Replacements in an antibody Fv against a HEPN domain-containing protein

The target was a HEPN domain-containing protein from Spartinivicinus.

Target sequence: MHTSLTKAELDRALIKATEMWEKSDDSDYLAKSLLYHNQLVKELDAVYKAAKLYLHSGNGAKEHTKLIRAIDKVEQIEPIKKW

Starting Fv, with VH and VL each numbered sequentially: VH: EVQLQQSGAELVRPGALVKLSCKASGFTSTAYNIHWVKQRPEQGLEWIGRIIPETGSSIYDPKFQGKASITADTSSNTAYLQLSSLTSEDTAVYYCARSEIGYLNSYFDYWGQGTSVTVSS VL: DIQMTQSPASLSVSVGETVTITCRASENIGFALAWYQQKQGKSPQLLVYAADDLADGVPSRFSGSGSGTQYSLKINSLQSEDFGNYYCQHYRFPSPITFGGGTKLEIK

A model of the two together, with the target as the first chain:
């Protein structure tokens, strides 16, 4: 049994979550949780990529600023930061 | 190459109905949103609604409920905007635009060329 | 609903000048803001997303900034091809998408 998630599987899940949210069919917060975590993973991936570029650049100033901005975007995601 | 190709200009009478098309090509994924946006010179850009073409699921801005109907045909990769009970307020350029799946609201990375609709008595 | 107030409505400037266009959101939208350029007779084109990320192929003379409720688009050393209309757009989930009223950038 495969343990990794494919892009196609994620896309189908995101489509379903969107429909559940739109129909107010989400009493257990499954769709809401998936949509928030999908956004969070996207922003964390941006942090990961910016960190790699910063380290590859030998601590370049431009790359440092980009990394700080990526971290800021993660920290602005609500409501996760209010748990 | 990624393209959103819209149907040609429409000249229609008040009270009539018009159906605009937006054909997607060159996309590497079948999972995307198509949005429709209305533009009038004095009103700027107004979001009408969006559809997930793969499932046909659509949502609308409340201002366009009853005016607009958004559908899609996955076999032809075409989304449609139908406008009913046309009035002079419906005279505008209508754009289709794409956004990434998995976000209920997002920014639009590709836009069609626009379709001019003129409602004249 | 979130209202986007864009200023100025129009601006007359010369090639080579630097301009700043602003957009204010009626409530906190974080970084969920995009900027579009629409040249005369053309469709809108994405310039900036996530408040400060340039879209692919956009010249570095364009930059976005801001967060929360206040945002700016800055254009350094204007080129003749930069004249046209500019729009901001919020995309904060789950609020309906709305656009700013636009800024017409004209050659002086």
């Amino acid at each position: 049994m495969h343990t990794s998630l494919t892009k196609a599987e994620l896309d189908r899940a995101l489509i379903k979550a969107t429909e559940m949210w739109e129909k107010s069919d989400d009493s257990d917060y499954l769709a809401k949780s998936l949509l928030y975590h999908n956004q969070l993973v996207k922003e964390l991936d941006a942090v990961y990529k910016a960190a790699k570029l910063y380290l590859h650049s030998g601590n370049g100033a431009k790359e440092h600023t980009k990394l700080i901005r990526a971290i800021d975007k993660v920290e602005q995601i609500e409501p996760i930061k209010k748990w | 190459e990624v393209q959103l190709q819209q149907s040609g200009a429409e000249l229609v009478r008040p009270g009539a109905l018009v159906k605009l098309s937006c054909k997607a090509s060159g996309f590497t994924s079948t999972a995307y949103n198509i949005h429709w946006v209305k533009q009038r010179p004095e009103q700027g850009l107004e979001w009408i609604g969006r559809i997930i073409p793969e499932t046909g699921s659509s949502i609308y801005d409340p201002k366009f409920q009853g005016k607009a109907s958004i559908t899609a045909d996955t076999s032809s990769n075409t989304a449609y905007l139908q406008l009913s009970s046309l009035t002079s307020e419906d005279t505008a350029v209508y754009y289709c635009a794409r956004s990434e799946i998995g976000y209920l609201n997002s920014y639009f990375d590709y836009w069609g060329q626009g379709t001019s609709v003129t409602v004249s008595s | 609903d979130i209202q986007m107030t864009q200023s100025p409505a129009s601006l007359s400037v010369s090639v080579g000048e630097t301009v700043t266009i602003t957009c204010r959101a009626s409530e906190n939208i974080g970084f969920a803001l995009a900027w579009y350029q629409q040249k005369q007779g053309k469709s809108p084109q994405l310039l900036v997303y996530a408040a400060d990320d340039l879209a692919d192929g956009v010249p570095s003379r364009f930059s976005g900034s801001g967060s929360g409720t206040q945002y700016s688009l800055k254009i350094n050393s204007l080129q003749s091809e930069d004249f046209g209309n500019y729009y901001c757009q919020h995309y904060r989930f789950p609020s309906p998408i709305t656009f700013g009223g636009g800024t017409k950038l004209e050659i002086k």

All structures were computed, and effects on binding were inferred from the modelled interfaces rather than measured.

Mutant 1. VL F93->W replaced a CDR-L3 residue that packed against target W21. In silico, affinity was essentially unaltered. The tryptophan kept the same contact, suggesting that either aromatic ring could serve. The starting design remained the parent sequence, the best so far and the basis for the next mutant.

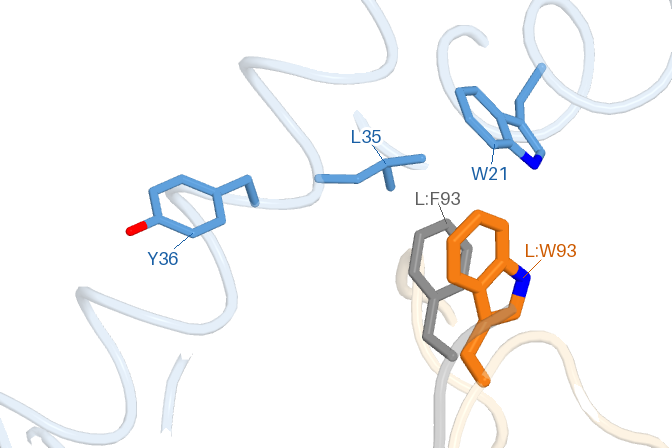
VL F93->W near target W21, L35 and Y36, with the old side chain gray, the new one orange and target residues blue. These views use one predicted model apiece and draw its polar contacts as dashes; a bond that most other predictions lack is treated as absent in the text.

Mutant 2. VH S57->A removed a CDR-H2 hydroxyl that hydrogen-bonded to target E22, and VL P94->F changed a CDR-L3 residue with no stable contact. The pair likely left complex formation unaffected and was not kept. VH A57 only grazed target E19, while VL F94 took over the packing on target W21 from VL F93, apparently exchanging one aromatic contact for another.

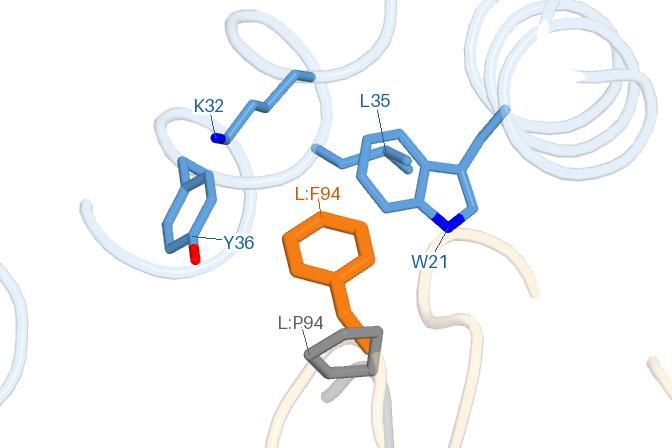
VL P94->F with target W21, K32, L35 and Y36.

Mutant 3. VH I59->V altered a CDR-H2 residue that grazed target E22. In CDR-H3, VH E100->L removed a salt bridge to target K42, and VH G102->I added bulk beside target L14, L35 and N38. Were the binder to take on all three, the predicted result would be a large loss of binding, and they were discarded. No reliable complex emerged. Crowding at the glycine site or the lost charge could have been responsible.

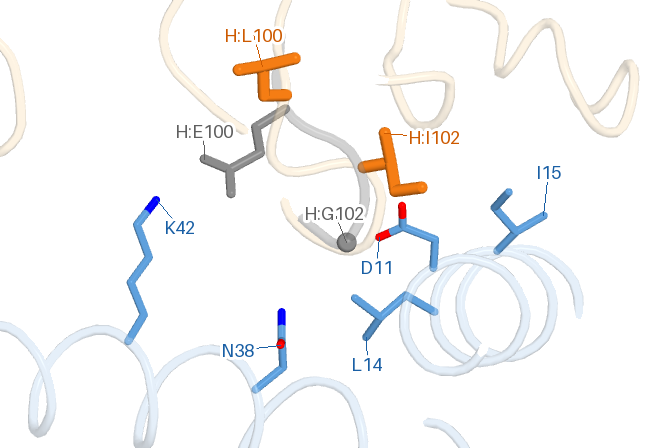
VH G102->I and E100->L, superposed on the earlier design's pose, with target D11, L14, I15, N38 and K42.

Mutant 4. VL D53->Q neutralized a CDR-L2 aspartate that formed salt bridges with target K66 and K73. Under this replacement, predicted binding was far worse, and the aspartate was retained. The mutant had no dependable docking position. Glutamine can hydrogen-bond but cannot offset the lysines' charge, so this patch probably required an acidic partner.

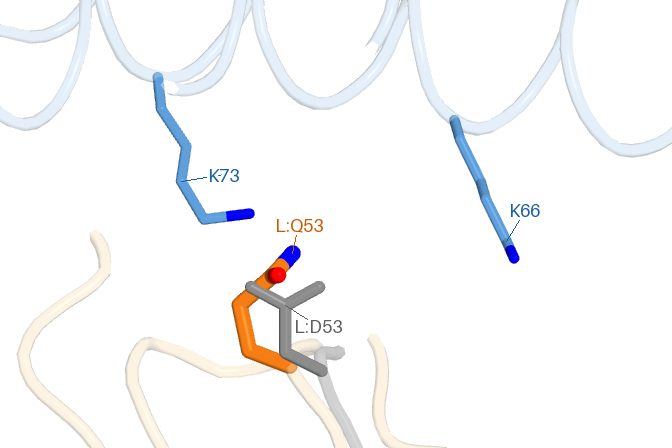
VL D53->Q with target K66 and K73.

Mutant 5. VH L104->T shortened a CDR-H3 residue lying against target T18 and W21. It was combined with VL F31->D, at a CDR-L1 ring covering target R69, D72, K73 and Q76, and with VL F93->W, beside target W21. In the calculations, the set appeared to compromise binding severely and was dropped. Its placement was uncertain. Because VL F93->W had been neutral alone, the two polar replacements, both giving up nonpolar surface, were the likelier causes.

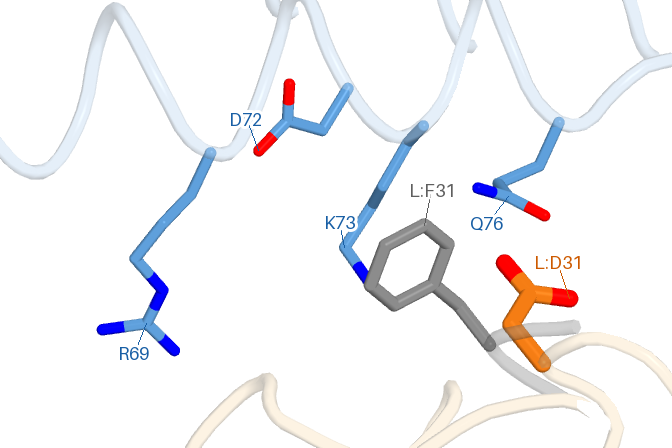
VL F31->D with target R69, D72, K73 and Q76.

Mutant 6. VH I52->F enlarged a CDR-H2 residue packed on target I15 and T18, while VL S95->G changed a CDR-L3 residue without a stable contact. This mutant looked like an improvement in predicted binding and became the parent sequence. VH F52 kept both contacts and also reached target E19, whereas VL G95 made none. VH Y103 traded target K42 for W21 and L35, VH L104 traded target W21 for Q39, and VH S57 lost its hydrogen bond. Broader coverage of the helix by the ring was a plausible cause, although a more flexible CDR-L3 could also have contributed.

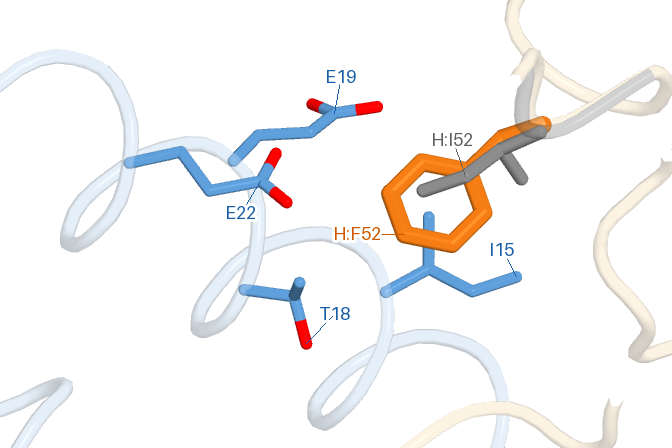
VH I52->F with target I15, T18, E19 and E22.

Mutant 7. VH L104->S changed a residue now resting on target Q39. VL F31->M removed a ring packed on target E43, K73, Q76 and I77, at a position whose backbone bonded to target Q76. VL D52->S removed a CDR-L2 salt bridge to target K73 and a contact with target R69. In silico, affinity fell sharply, and the parent sequence stood. No convincing complex was obtained, and the losses of leucine packing, ring and charge could not be separated.

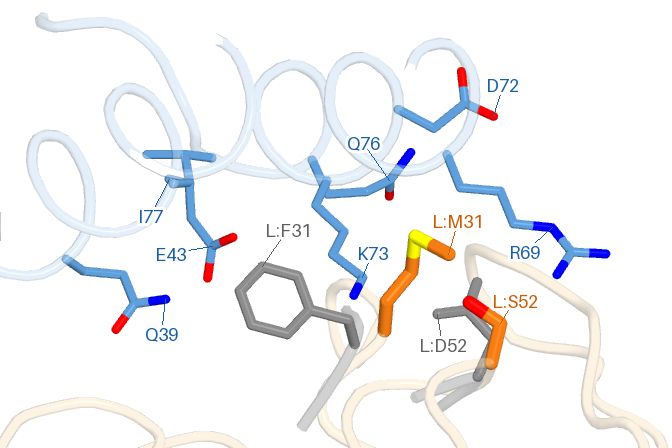
VL F31->M and D52->S with target Q39, E43, R69, D72, K73, Q76 and I77.

Mutant 8. VH E54->K reversed a CDR-H2 charge that only brushed target I15, and VL F93->V shrank a side chain now packed on target T18, W21 and E22. The pair likely disfavored complex formation strongly and was not adopted. The binder could not be placed reliably. Valine may have been too short to cover the patch, though the charge reversal could also have mattered.

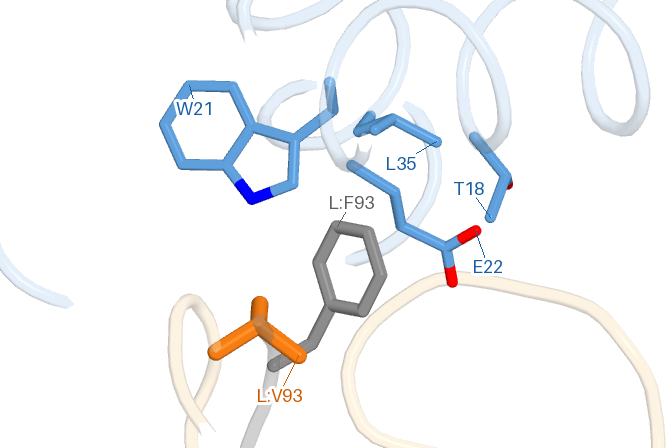
VL F93->V with target T18, W21, E22 and L35.

Mutant 9. VH F52->W enlarged the ring on target I15, T18 and E19. VH Y103->F removed the hydroxyl from a CDR-H3 residue against target W21, L35 and Q39, and VL F93->L removed the ring on target T18, W21 and E22. Adopting all three would, by prediction, cause a large loss of binding, so none was kept. No well-defined complex formed. All three new side chains were hydrophobic, suggesting that shape or the hydroxyl mattered beyond hydrophobicity alone.

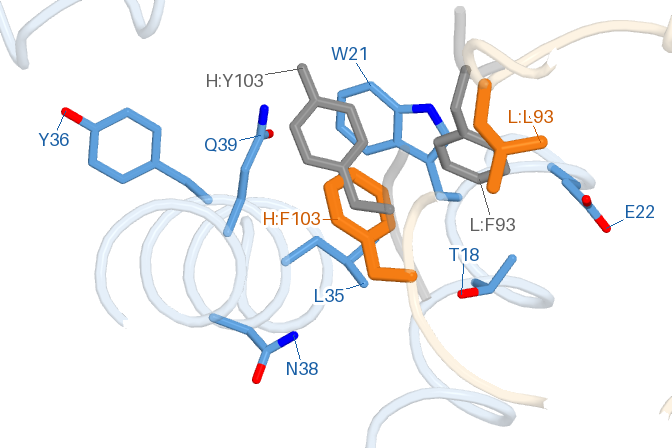
VH Y103->F and VL F93->L with target T18, W21, E22, L35, Y36, N38 and Q39.

Mutant 10. VH S57->Y replaced a serine that by now rested against target E19. Under this replacement, predicted binding was better, and the mutant became the parent sequence. The tyrosine packed on target E19, E22 and K23 and hydrogen-bonded to E22. Nearby, VH F52 and T55 lost their interactions with target E19, and VH T55 met target I15. The ring probably helped by reaching along the helix to the aliphatic stems of charged residues, beyond the range of serine or alanine.

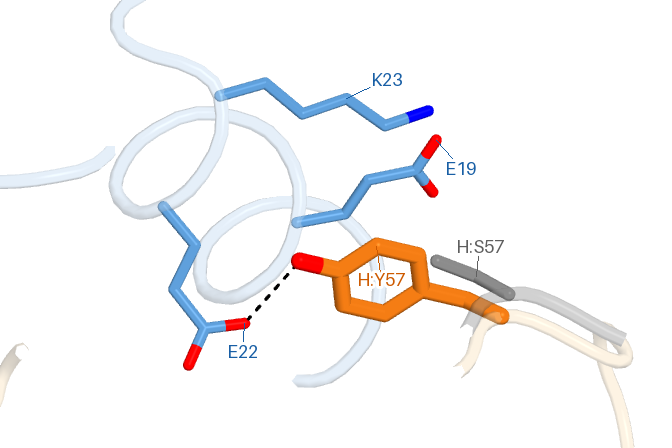
VH S57->Y with target E19, E22 and K23.

Mutant 11. VH Y57->K replaced the tyrosine on target E19, E22 and K23, and VL F31->Y added a hydroxyl to the ring on target E43, K73, Q76 and I77. In the models, the pair appeared to compromise binding heavily and was discarded. Docking was unreliable. Lysine might have been expected to suit the glutamates, but the lost ring, repulsion from target K23 or a poorly accommodated VL hydroxyl could have outweighed that attraction.

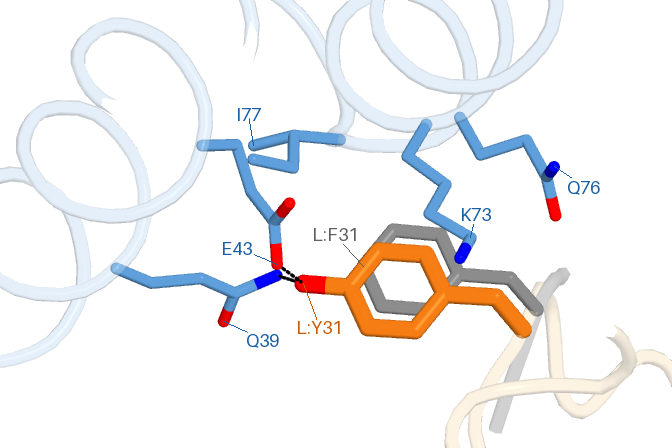
VL F31->Y with target Q39, E43, K73, Q76 and I77.

Mutant 12. VH Y57->T shortened the same tyrosine, and VL R92->D reversed a CDR-L3 charge with no stable contact. This mutant looked like a step backward in predicted binding and was not kept. VH T57 packed on and hydrogen-bonded to target E19 but missed target E22 and K23, while VH F52 and T55 returned to target E19. VL D92 also made no stable contact. The shorter reach offered an explanation, although an indirect charge effect was not excluded.

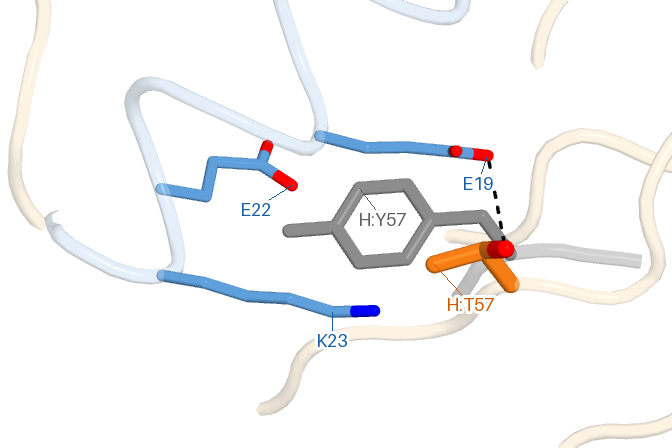
VH Y57->T with target E19, E22 and K23.

Mutant 13. VH Y103->D put a charge in place of a ring against target W21, L35, Y36 and Q39. VL A50->I enlarged a CDR-L2 residue whose backbone bonded to target K73, and VL F93->V again removed the ring on target T18, W21 and E22. In silico, affinity dropped steeply, and the parent sequence was unchanged. No trustworthy complex resulted. Removing two rings from the largely nonpolar patch around target W21 was a likely cause, though neither replacement was tested alone.

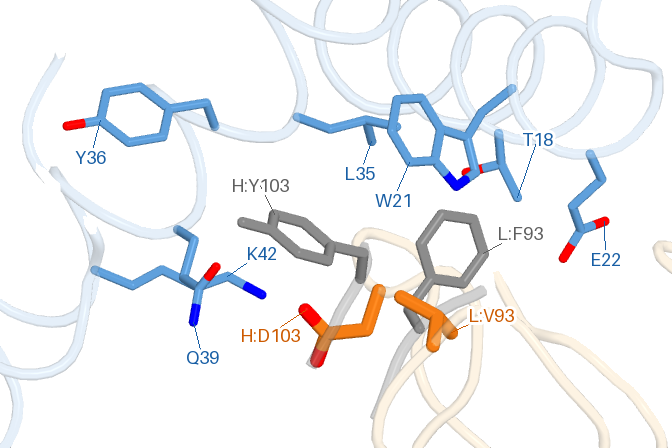
VH Y103->D and VL F93->V with target T18, W21, E22, L35, Y36, Q39 and K42.

Mutant 14. VH N105->W replaced a CDR-H3 residue hydrogen-bonded to target K42. It was combined with VL A50->Q, at the backbone contact with target K73, and VL P96->R, at a CDR-L3 site without stable contacts. The set likely favored complex formation and became the parent sequence. The binder shifted on the target. VH W105 packed on target Q39, E43, K73, Q76 and I77 and bonded to Q39 through the backbone. VL Q50 kept its backbone bond and added hydrogen bonds to target K42 and E43, while VL R96 stayed out of contact. VH Y57 lost its packing on target E19 and its bond to target E22. A broad ring bridging two target segments and an amide serving both charges plausibly helped, but their shares were unresolved.

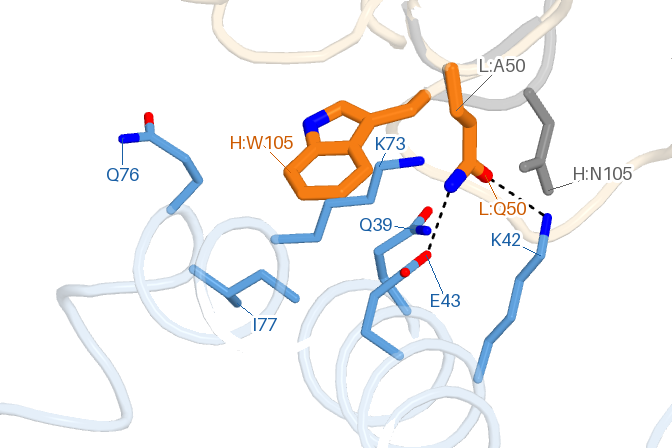
VH N105->W and VL A50->Q, with the earlier binder superposed on the new pose, near target Q39, K42, E43, K73, Q76 and I77.

Mutant 15. VH G102->A added a methyl group where the backbone now hydrogen-bonded to target N38. Were the binder to take it on, a large loss of binding would be expected, so glycine was retained. The alanine lost that bond and only grazed target D11, L14 and N38. VH L104 also lost its packing on target W21 and Y36 and its backbone bond to target Q39. The loop probably needed glycine's small size or backbone freedom to seat properly, consistent with mutant 3.

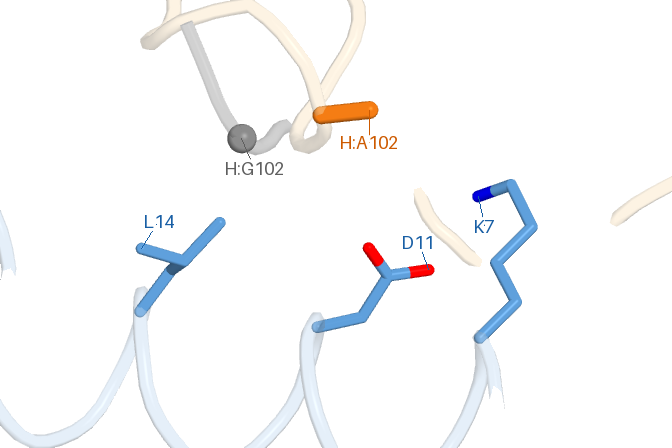
VH G102->A, with the earlier binder superposed on the new pose, near target K7, D11 and L14.

Mutant 16. VH E100->I replaced a glutamate that no longer had a stable target contact. Under this replacement, predicted binding was about the same, and it was not carried forward. The isoleucine also stayed clear of the target, and only small contact changes occurred in CDR-H1 and CDR-H2. The original salt bridge to target K42 apparently had no role in this arrangement.

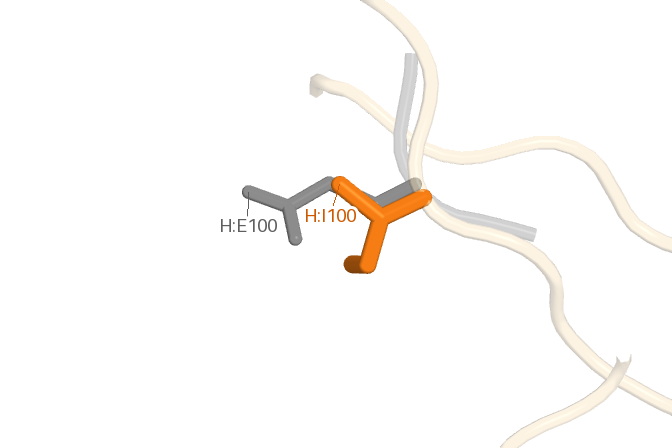
VH E100->I, with no target residue close enough to be drawn.

Mutant 14 was the best design overall, carrying VH I52->F, S57->Y and N105->W with VL A50->Q, S95->G and P96->R. Its predicted binding was far better than that of the starting design, although the modelled interface was only moderately confident.

Final sequence: VH: EVQLQQSGAELVRPGALVKLSCKASGFTSTAYNIHWVKQRPEQGLEWIGRIFPETGYSIYDPKFQGKASITADTSSNTAYLQLSSLTSEDTAVYYCARSEIGYLWSYFDYWGQGTSVTVSS VL: DIQMTQSPASLSVSVGETVTITCRASENIGFALAWYQQKQGKSPQLLVYQADDLADGVPSRFSGSGSGTQYSLKINSLQSEDFGNYYCQHYRFPGRITFGGGTKLEIK

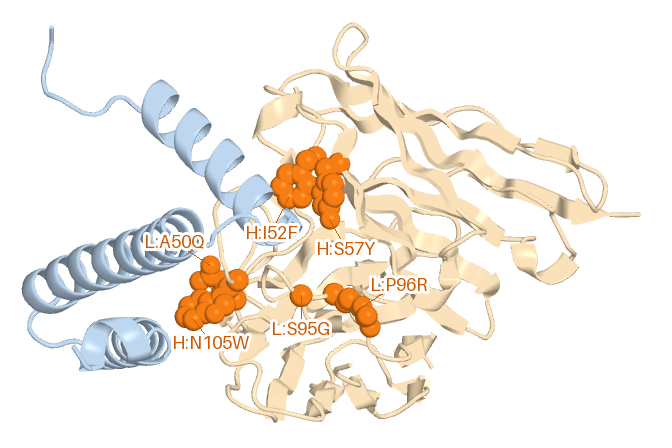
The final complex, with the target pale blue, the binder pale orange and side chains differing from the start as orange spheres.

The predictions favored broad side chains laid across the target's helices, supported by a few polar anchors. On target T18 to K23, these were VH F52 and Y57, with VH R50 pairing with target E22. The patch around target W21 and L35 took an aromatic at VL 93 and leucine at VH 104. Around target Q39 to E43 and K73 to I77, the preferred design placed rings at VH 103, VH 105 and VL 31 and an amide at VL 50, with aspartates at VL 52 and 53 facing target K73.

The clearest changes to avoid, each tested alone, were adding a side chain at VH G102 and neutralizing VL D53. Shrinking VH Y57 or VL F93, making VH Y103 or L104 small and polar, and replacing VL F31 were also disfavored, but only in combination with other replacements.